User: The target is a DUF5655 domain-containing protein from Fournierella.

Target sequence: MPRKEAGTMNGDALCFFDGKPEELALYEALEARIFSEIENVRLKVSKSQISFYSRRLFACVSFLRARRKAELPAHYIVLTLGLDRPLDTPRAAVVTEPYPNRWTHHFVLSRKEEIDDELMGWVKQAAVFAAVK

Starting nanobody, numbered sequentially: QVQLQESGGGLVQAGGSLRLSCAASGTTVDDSIFGWYRQAPGKEREFVATILFEEWTYYADSVKGRFTISRDNAKNTVYLQMNSLKPEDTAVYYCAVTVLSEGGPRYWGQGTQVTVSS

In silico complex, binder last:
């Protein structure tokens, strides 16, 4: 299973975005903030997702269709976060409760400006929540 | 329209294994979360397992370590491998799908009976 050290782009992550330069730019901005702001982060690249772990999986990046096709930007990534409560924010395209008291939030990101302190606050909460469960 | 069909239920002795299948149509892996639920006679339906993507899974505490949820994207099918079965696992098992591109509505299959004898 490929792993990434801080400050070096994973070769498998680059392949995940092959032919998708706009999506890669969004991902790089997000990845940089995650590794900078969350301690002991590892990632794993799979066919359909890039998973972020501290001790446990707390976030995924994917191309999930979290809205109807006509409502999706031409170039986007989806950040998925697991929390112990649903967020009341229009920024989450879909919020579901796949298991009692575990809420997944799917954020469609299409501009680097959306990777802001509010979003990173939620990422940090997801990392804390994953660590205690 | 979304349709789910469960199969693979039956009668098995305690300690045995069964594999349930859920064939889906009208939805794709790109916009869906799949799960298994069960309902024993006289009880409320309860969560068993769910899978998001390839490896983001959750399990009820009562089945953790014994049950494994998985999916085969080419067949648009979700599985529940049930090992070390106990009489307490006796229930009708339902497949469910949450369609994210529609805002998260959940659709249910008709169910398949699992009976575990002592």
């Amino acid at each position: 299973m490929p792993r990434k050290e801080a400050g070096t782009m994973n070769g498998d992550a680059l392949c995940f975005f092959d032919g998708k330069p706009e999506e890669l730019a969004l991902y790089e901005a997000l990845e940089a903030r995650i590794f900078s702001e969350i301690e002991n982060v590892r990632l794993k690249v799979s066919k359909s997702q890039i998973s972020f772990y501290s001790r446990r999986l707390f976030a995924c990046v994917s191309f999930l269709r979290a809205r109807r096709k006509a409502e999706l930007p031409a170039h986007y990534i989806v950040l998925t976060l697991g929390l112990d409560r649903p967020l009341d924010t229009p920024r989450a395209a879909v919020v579901t409760e796949p298991y009692p008291n575990r809420w997944t939030h799917h954020f469609v990101l299409s501009r680097k400006e959306e990777i802001d302190d509010e979003l990173m606050g939620w990422v940090k909460q997801a990392a804390v929540f994953a660590a205690v469960k | 329209q979304v349709q789910l069909q469960e199969s693979g239920g039956g009668l098995v002795q305690a300690g045995g294994s069964l594999r349930l299948s859920c064939a889906a149509s009208g939805t794709t892996v790109d916009d869906s979360i799949f799960g298994w639920y069960r309902q024993a006679p006289g009880k409320e339906r309860e969560f068993v397992a769910t899978i998001l993507f390839e490896e983001w899974t959750y399990y009820a505490d009562s089945v953790k370590g014994r049950f494994t949820i998985s999916r085969d994207n080419a067949k648009n099918t979700v599985y529940l491998q049930m090992n070390s079965l106990k009489p307490e696992d006796t229930a009708v098992y339902y497949c469910a799908v949450t369609v994210l591109s529609e805002g998260g509505p959940r659709y249910w299959g008709q169910g398949t009976q699992v009976t575990v004898s002592s």

Reply: All structures and binding changes here are computed, and none is confirmed by measurement.

User: How should a variant with F53V, E54D and G104D rank against the starting design?

Reply: Far below it in predicted binding, with no reliable pose. In the starting CDR2, F53 rests against the target's Q49, C60, S62, L64 and T80, while E54 hydrogen-bonds to target K47 and Q49. CDR3's G104 only grazes target V94. Valine may underfill the ring's site, but the three effects cannot be separated.

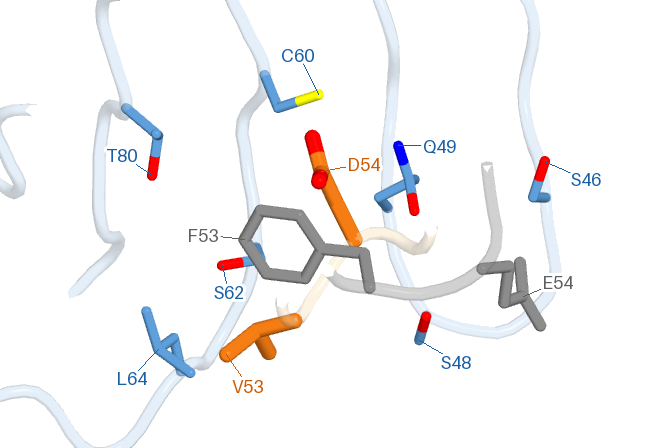
E54D and F53V, overlaid on the earlier pose near target Q49, C60 and L64, with old side chains gray, new ones orange and target residues blue. Throughout, dashed lines are the polar contacts of just the one model drawn; the text follows the consensus of the predictions, so the two can differ.

User: Does G104Q alone leave binding unchanged?

Reply: No, predicted binding goes down. Glutamine finds no lasting contact, and although binder W56 gains contact with target T104, binder S101 loses its backbone hydrogen bond to target R68. Glycine's flexibility may help CDR3 sit there.

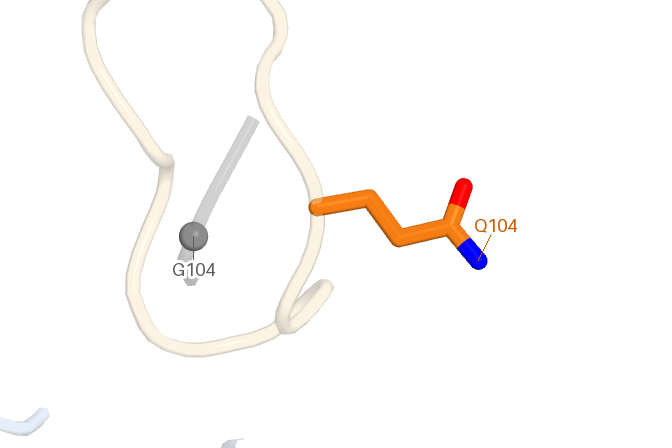
G104Q, with the old binder overlaid on the new pose and no target residue close enough to draw.

User: If we introduce T28D, should the binder improve?

Reply: No, expect a steep decline. T28, in CDR1, only brushes target R65. An acid near arginine sounds attractive, yet the variant has no dependable pose, and so faint a contact does not explain why.

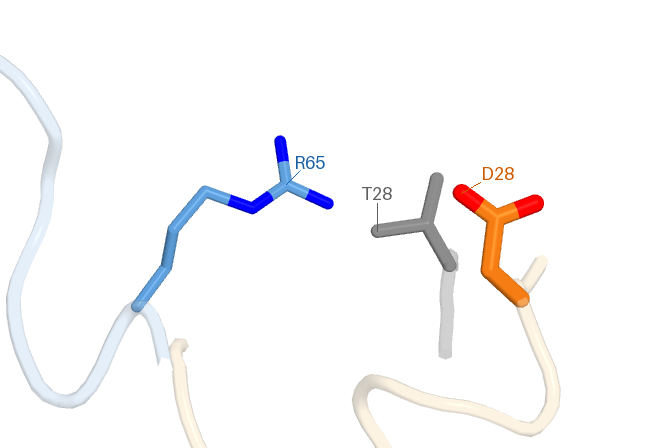
T28D beside target R65.

User: Where should S101D rank against the running best?

Reply: About level in predicted binding. This CDR3 position trades its backbone hydrogen bond with target R68 for one with R65, and aspartate also forms a salt bridge with R65. One attachment seems to replace another, and the starting design stays.

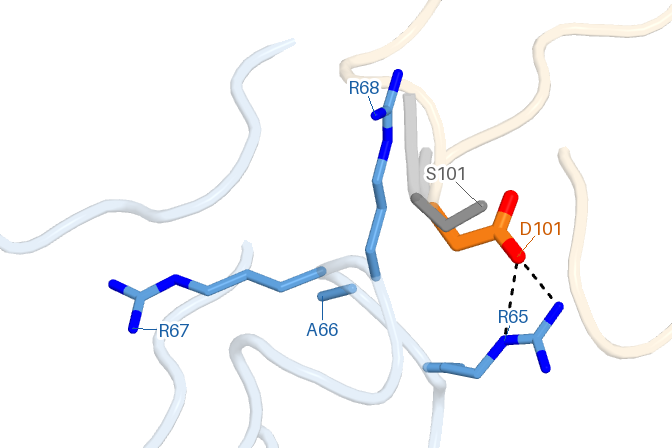
S101D beside the target loop from R65 to R68.

User: Do D30L, T50S and T98V together leave binding unchanged?

Reply: Yes, essentially, in the predictions. In CDR1, leucine skims target S48 and L64, where aspartate skimmed L64. Serine in CDR2 loosens threonine's contact with target P98, and valine in CDR3 loses contact with target T96. Binder W56 picks up target T104. The lost contacts may be minor or offset, and nothing is kept.

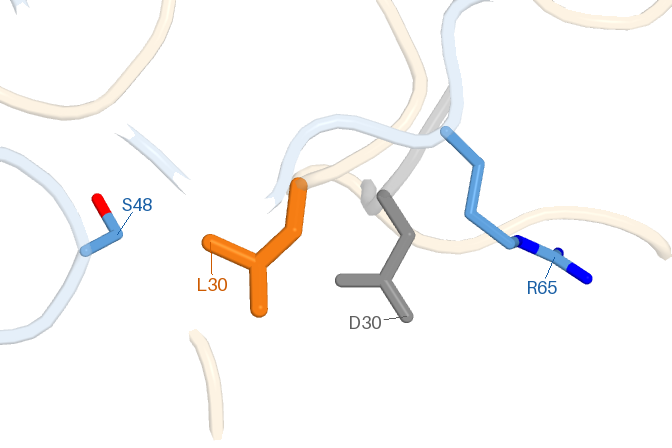
D30L near target S48 and R65.

User: Should we expect an improvement from W56F?

Reply: No, expect a large decline, with no reliable pose. The CDR2 tryptophan lies against the target's L57, A59, C60, T80, L81 and G82. Phenylalanine is also aromatic, but probably too small to cover this broad, largely nonpolar patch.

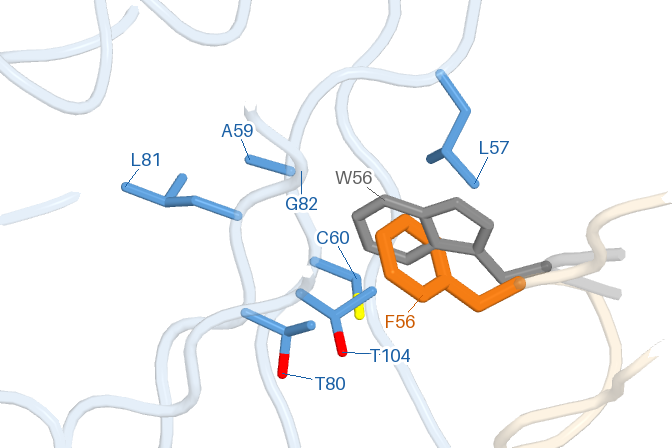
W56F among target L57, A59, C60 and T80.

User: How should Y58H rank?

Reply: Far above the running best in predicted binding, so it is carried forward. This CDR2 tyrosine touches target P98, Y99 and R102. Histidine keeps the last two and adds a hydrogen bond to R102, while framework Y37 gains one to the target's P98 backbone. Binder T50 loses contact with P98, and binder E55 its bond to target Y53. The smaller polar ring may let this target loop settle more favorably.

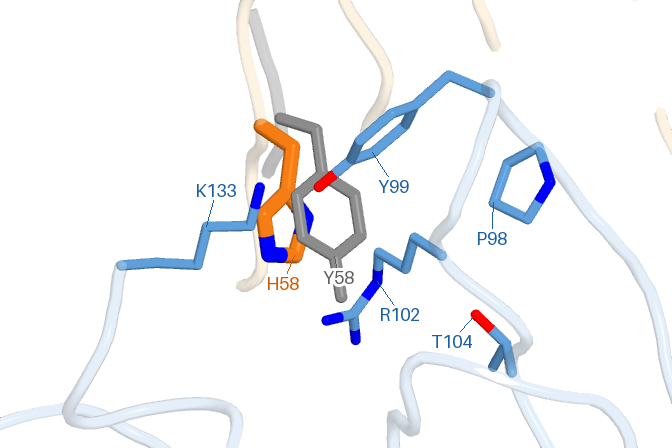
Y58H beside target P98, Y99 and R102.

User: Does adding D30R, S32N and I33E leave binding unchanged?

Reply: No, predicted binding goes up, and all three CDR1 substitutions join the running best. Neither R30 nor N32 holds a steady target contact. Where isoleucine only grazed target T96, P98 and H106, glutamate hydrogen-bonds to T96 and rests against P98. Binder W56 also reaches target R102. E33 is a plausible contributor, though its effect is not isolated.

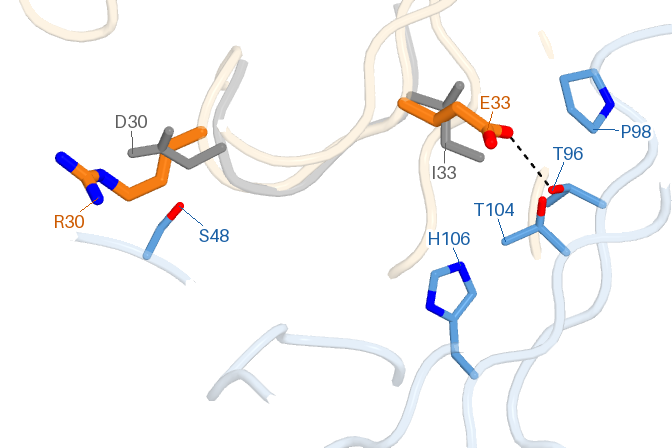
I33E and D30R, with target S48, T96, P98 and H106.

User: Would E54Q improve the binder?

Reply: No, expect no meaningful change, so E54 stays. Glutamate hydrogen-bonds to target S46, K47 and Q49, whereas glutamine merely brushes Q49. Those bonds may add little overall, perhaps because water competes for the same groups.

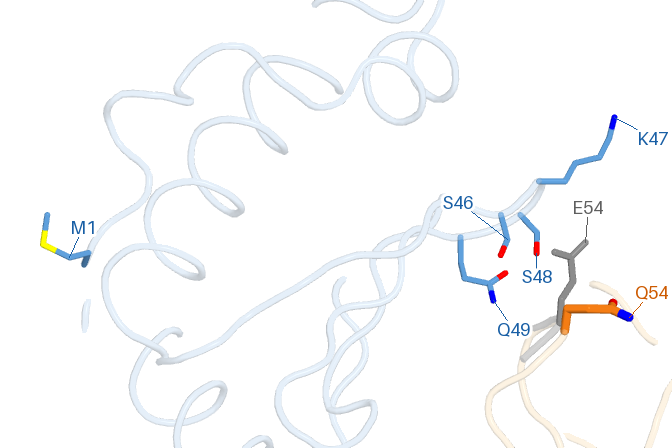
E54Q near target S46, K47 and Q49.

User: Where should L52T, E54P and W56F together rank?

Reply: Far below the running best in predicted binding, without a trustworthy pose. Threonine replaces a leucine resting on target H106, and proline removes position 54's backbone hydrogen donor and restricts CDR2. W56F is already damaging alone, so this says little about the other two.

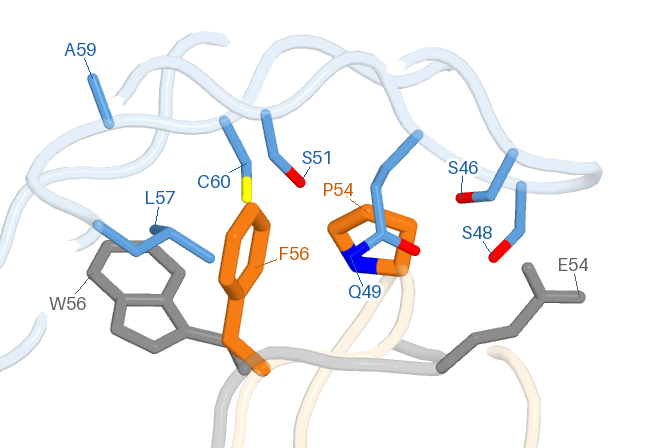
W56F and E54P, overlaid on the earlier pose near target S46, Q49, L57 and C60.

User: Does S101A leave binding unchanged?

Reply: No, predicted binding drops sharply. The backbone hydrogen bond to target R68 disappears, leaving only glancing contact with the target's R65 to R68 loop, and binder E33 loses its bond to target T96. Alanine has the same backbone groups, so the effect is probably indirect: a small polar side chain, serine or aspartate, may help position CDR3.

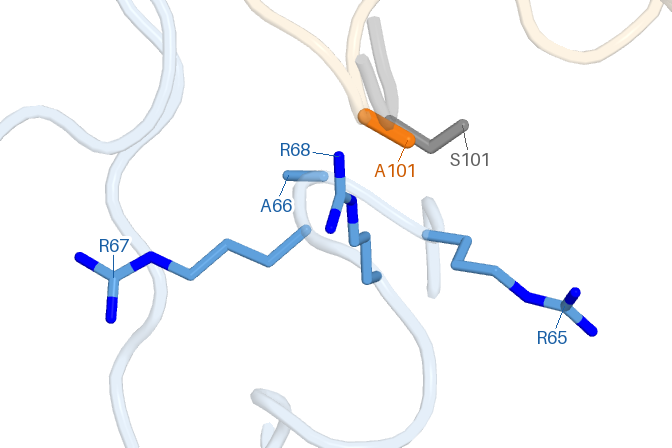
S101A beside target R65, A66, R67 and R68.

User: If we introduce F53Y, should binding improve?

Reply: No, expect about the same, so phenylalanine stays. Tyrosine keeps the ring's contacts and adds hydrogen bonds to target S62 and T80, while binder E54 loses its bond to target S46. The new bonds may only repay the cost of stripping water from the hydroxyl.

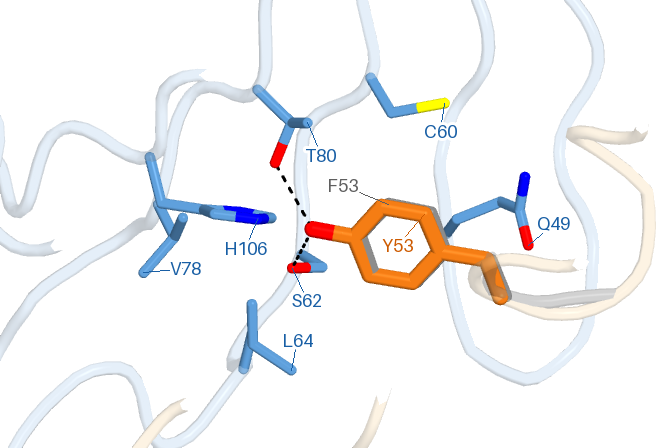
F53Y among target Q49, C60, S62, L64 and T80.

User: How should F53H, E55V and W56F together rank?

Reply: Far below the running best in predicted binding. Histidine hydrogen-bonds to target S48, as binder E54 now does, but gives up target C60, S62 and T80. Valine loses glutamate's salt bridge with target K44 and hydrogen bond to target S51. Phenylalanine at 56 retains only target L57 and T80. Much of CDR2's grip is gone, though W56F alone could account for the drop.

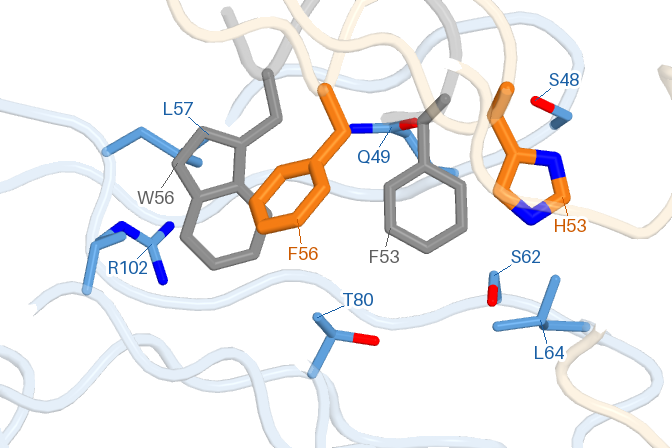
W56F and F53H near target S48, L57, L64 and T80.

User: Does T50I leave binding unchanged?

Reply: Yes, about unchanged in the predictions, so T50 stays. Both branched side chains rest on target P98. Nearby contacts reshuffle: binder E54 swaps target S46 for S48, E55 swaps a bond to target S51 for one to Q49, F53 loses target T80, and W56 gains target G82.

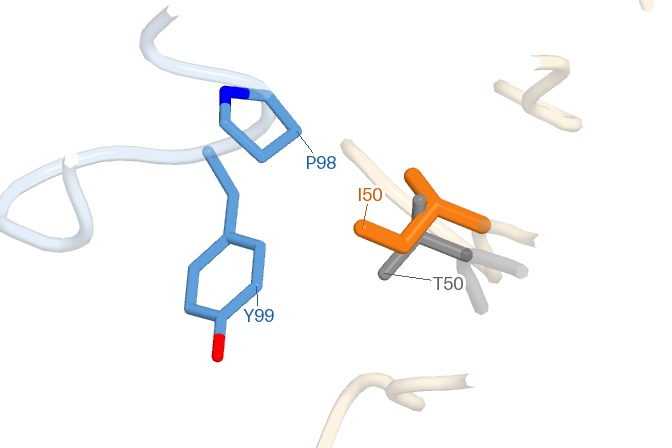
T50I beside target P98 and Y99.

User: Should V29I, E33I and E54D together improve the binder?

Reply: No, expect a decline. Binder position 29 makes no lasting contact either way. Restoring isoleucine at 33 removes the hydrogen bond to target T96 and loosens contact with P98. The shorter acid at 54 bonds to target S48 instead of S46 and K47, keeping Q49. This fits a useful role for E33 without proving it.

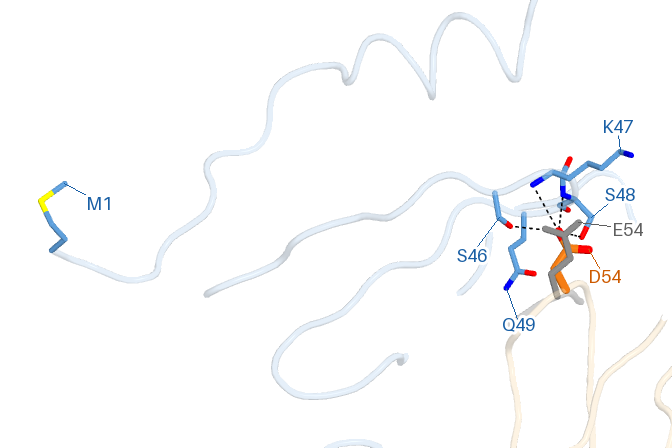
E54D near target S46, K47, S48 and Q49.

User: Which design is best overall?

Reply: The one carrying D30R, S32N, I33E and Y58H. It is predicted to bind far better than the start, with a confidently modelled interface.

Its sequence: QVQLQESGGGLVQAGGSLRLSCAASGTTVRDNEFGWYRQAPGKEREFVATILFEEWTHYADSVKGRFTISRDNAKNTVYLQMNSLKPEDTAVYYCAVTVLSEGGPRYWGQGTQVTVSS

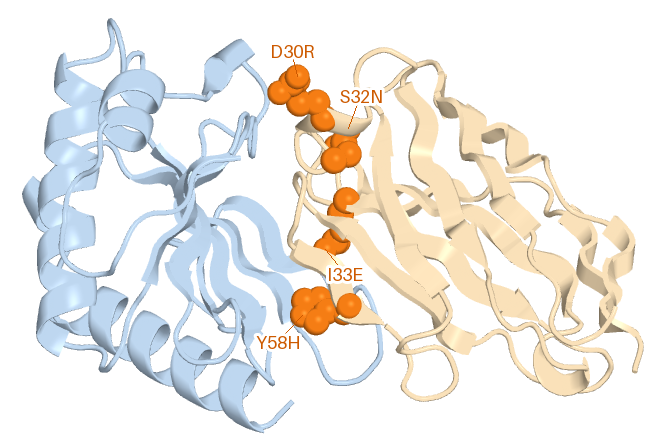
The final complex, with the target pale blue, the binder pale orange and side chains that differ from the start as orange spheres.

User: What does this target want from a binder?

Reply: The predictions favor large aromatics in CDR2 against the target's strands: tryptophan at binder position 56, and phenylalanine or tyrosine at 53. Histidine at 58, bonding to target R102, gives the clearest gain. Glutamate at 33, reaching target T96, appears helpful as part of the CDR1 trio.

Binder E55 pairs with target K44, and L100 covers target L64, V94 and H106, though neither is tested alone. Position 101 favors serine or aspartate, with its backbone bonded to the target's arginine-rich loop. Position 50 accepts threonine or isoleucine, and 54 glutamate or glutamine.

The predictions argue against W56F, S101A, T28D and G104Q, and against assuming that an extra hydrogen bond or salt bridge brings a gain.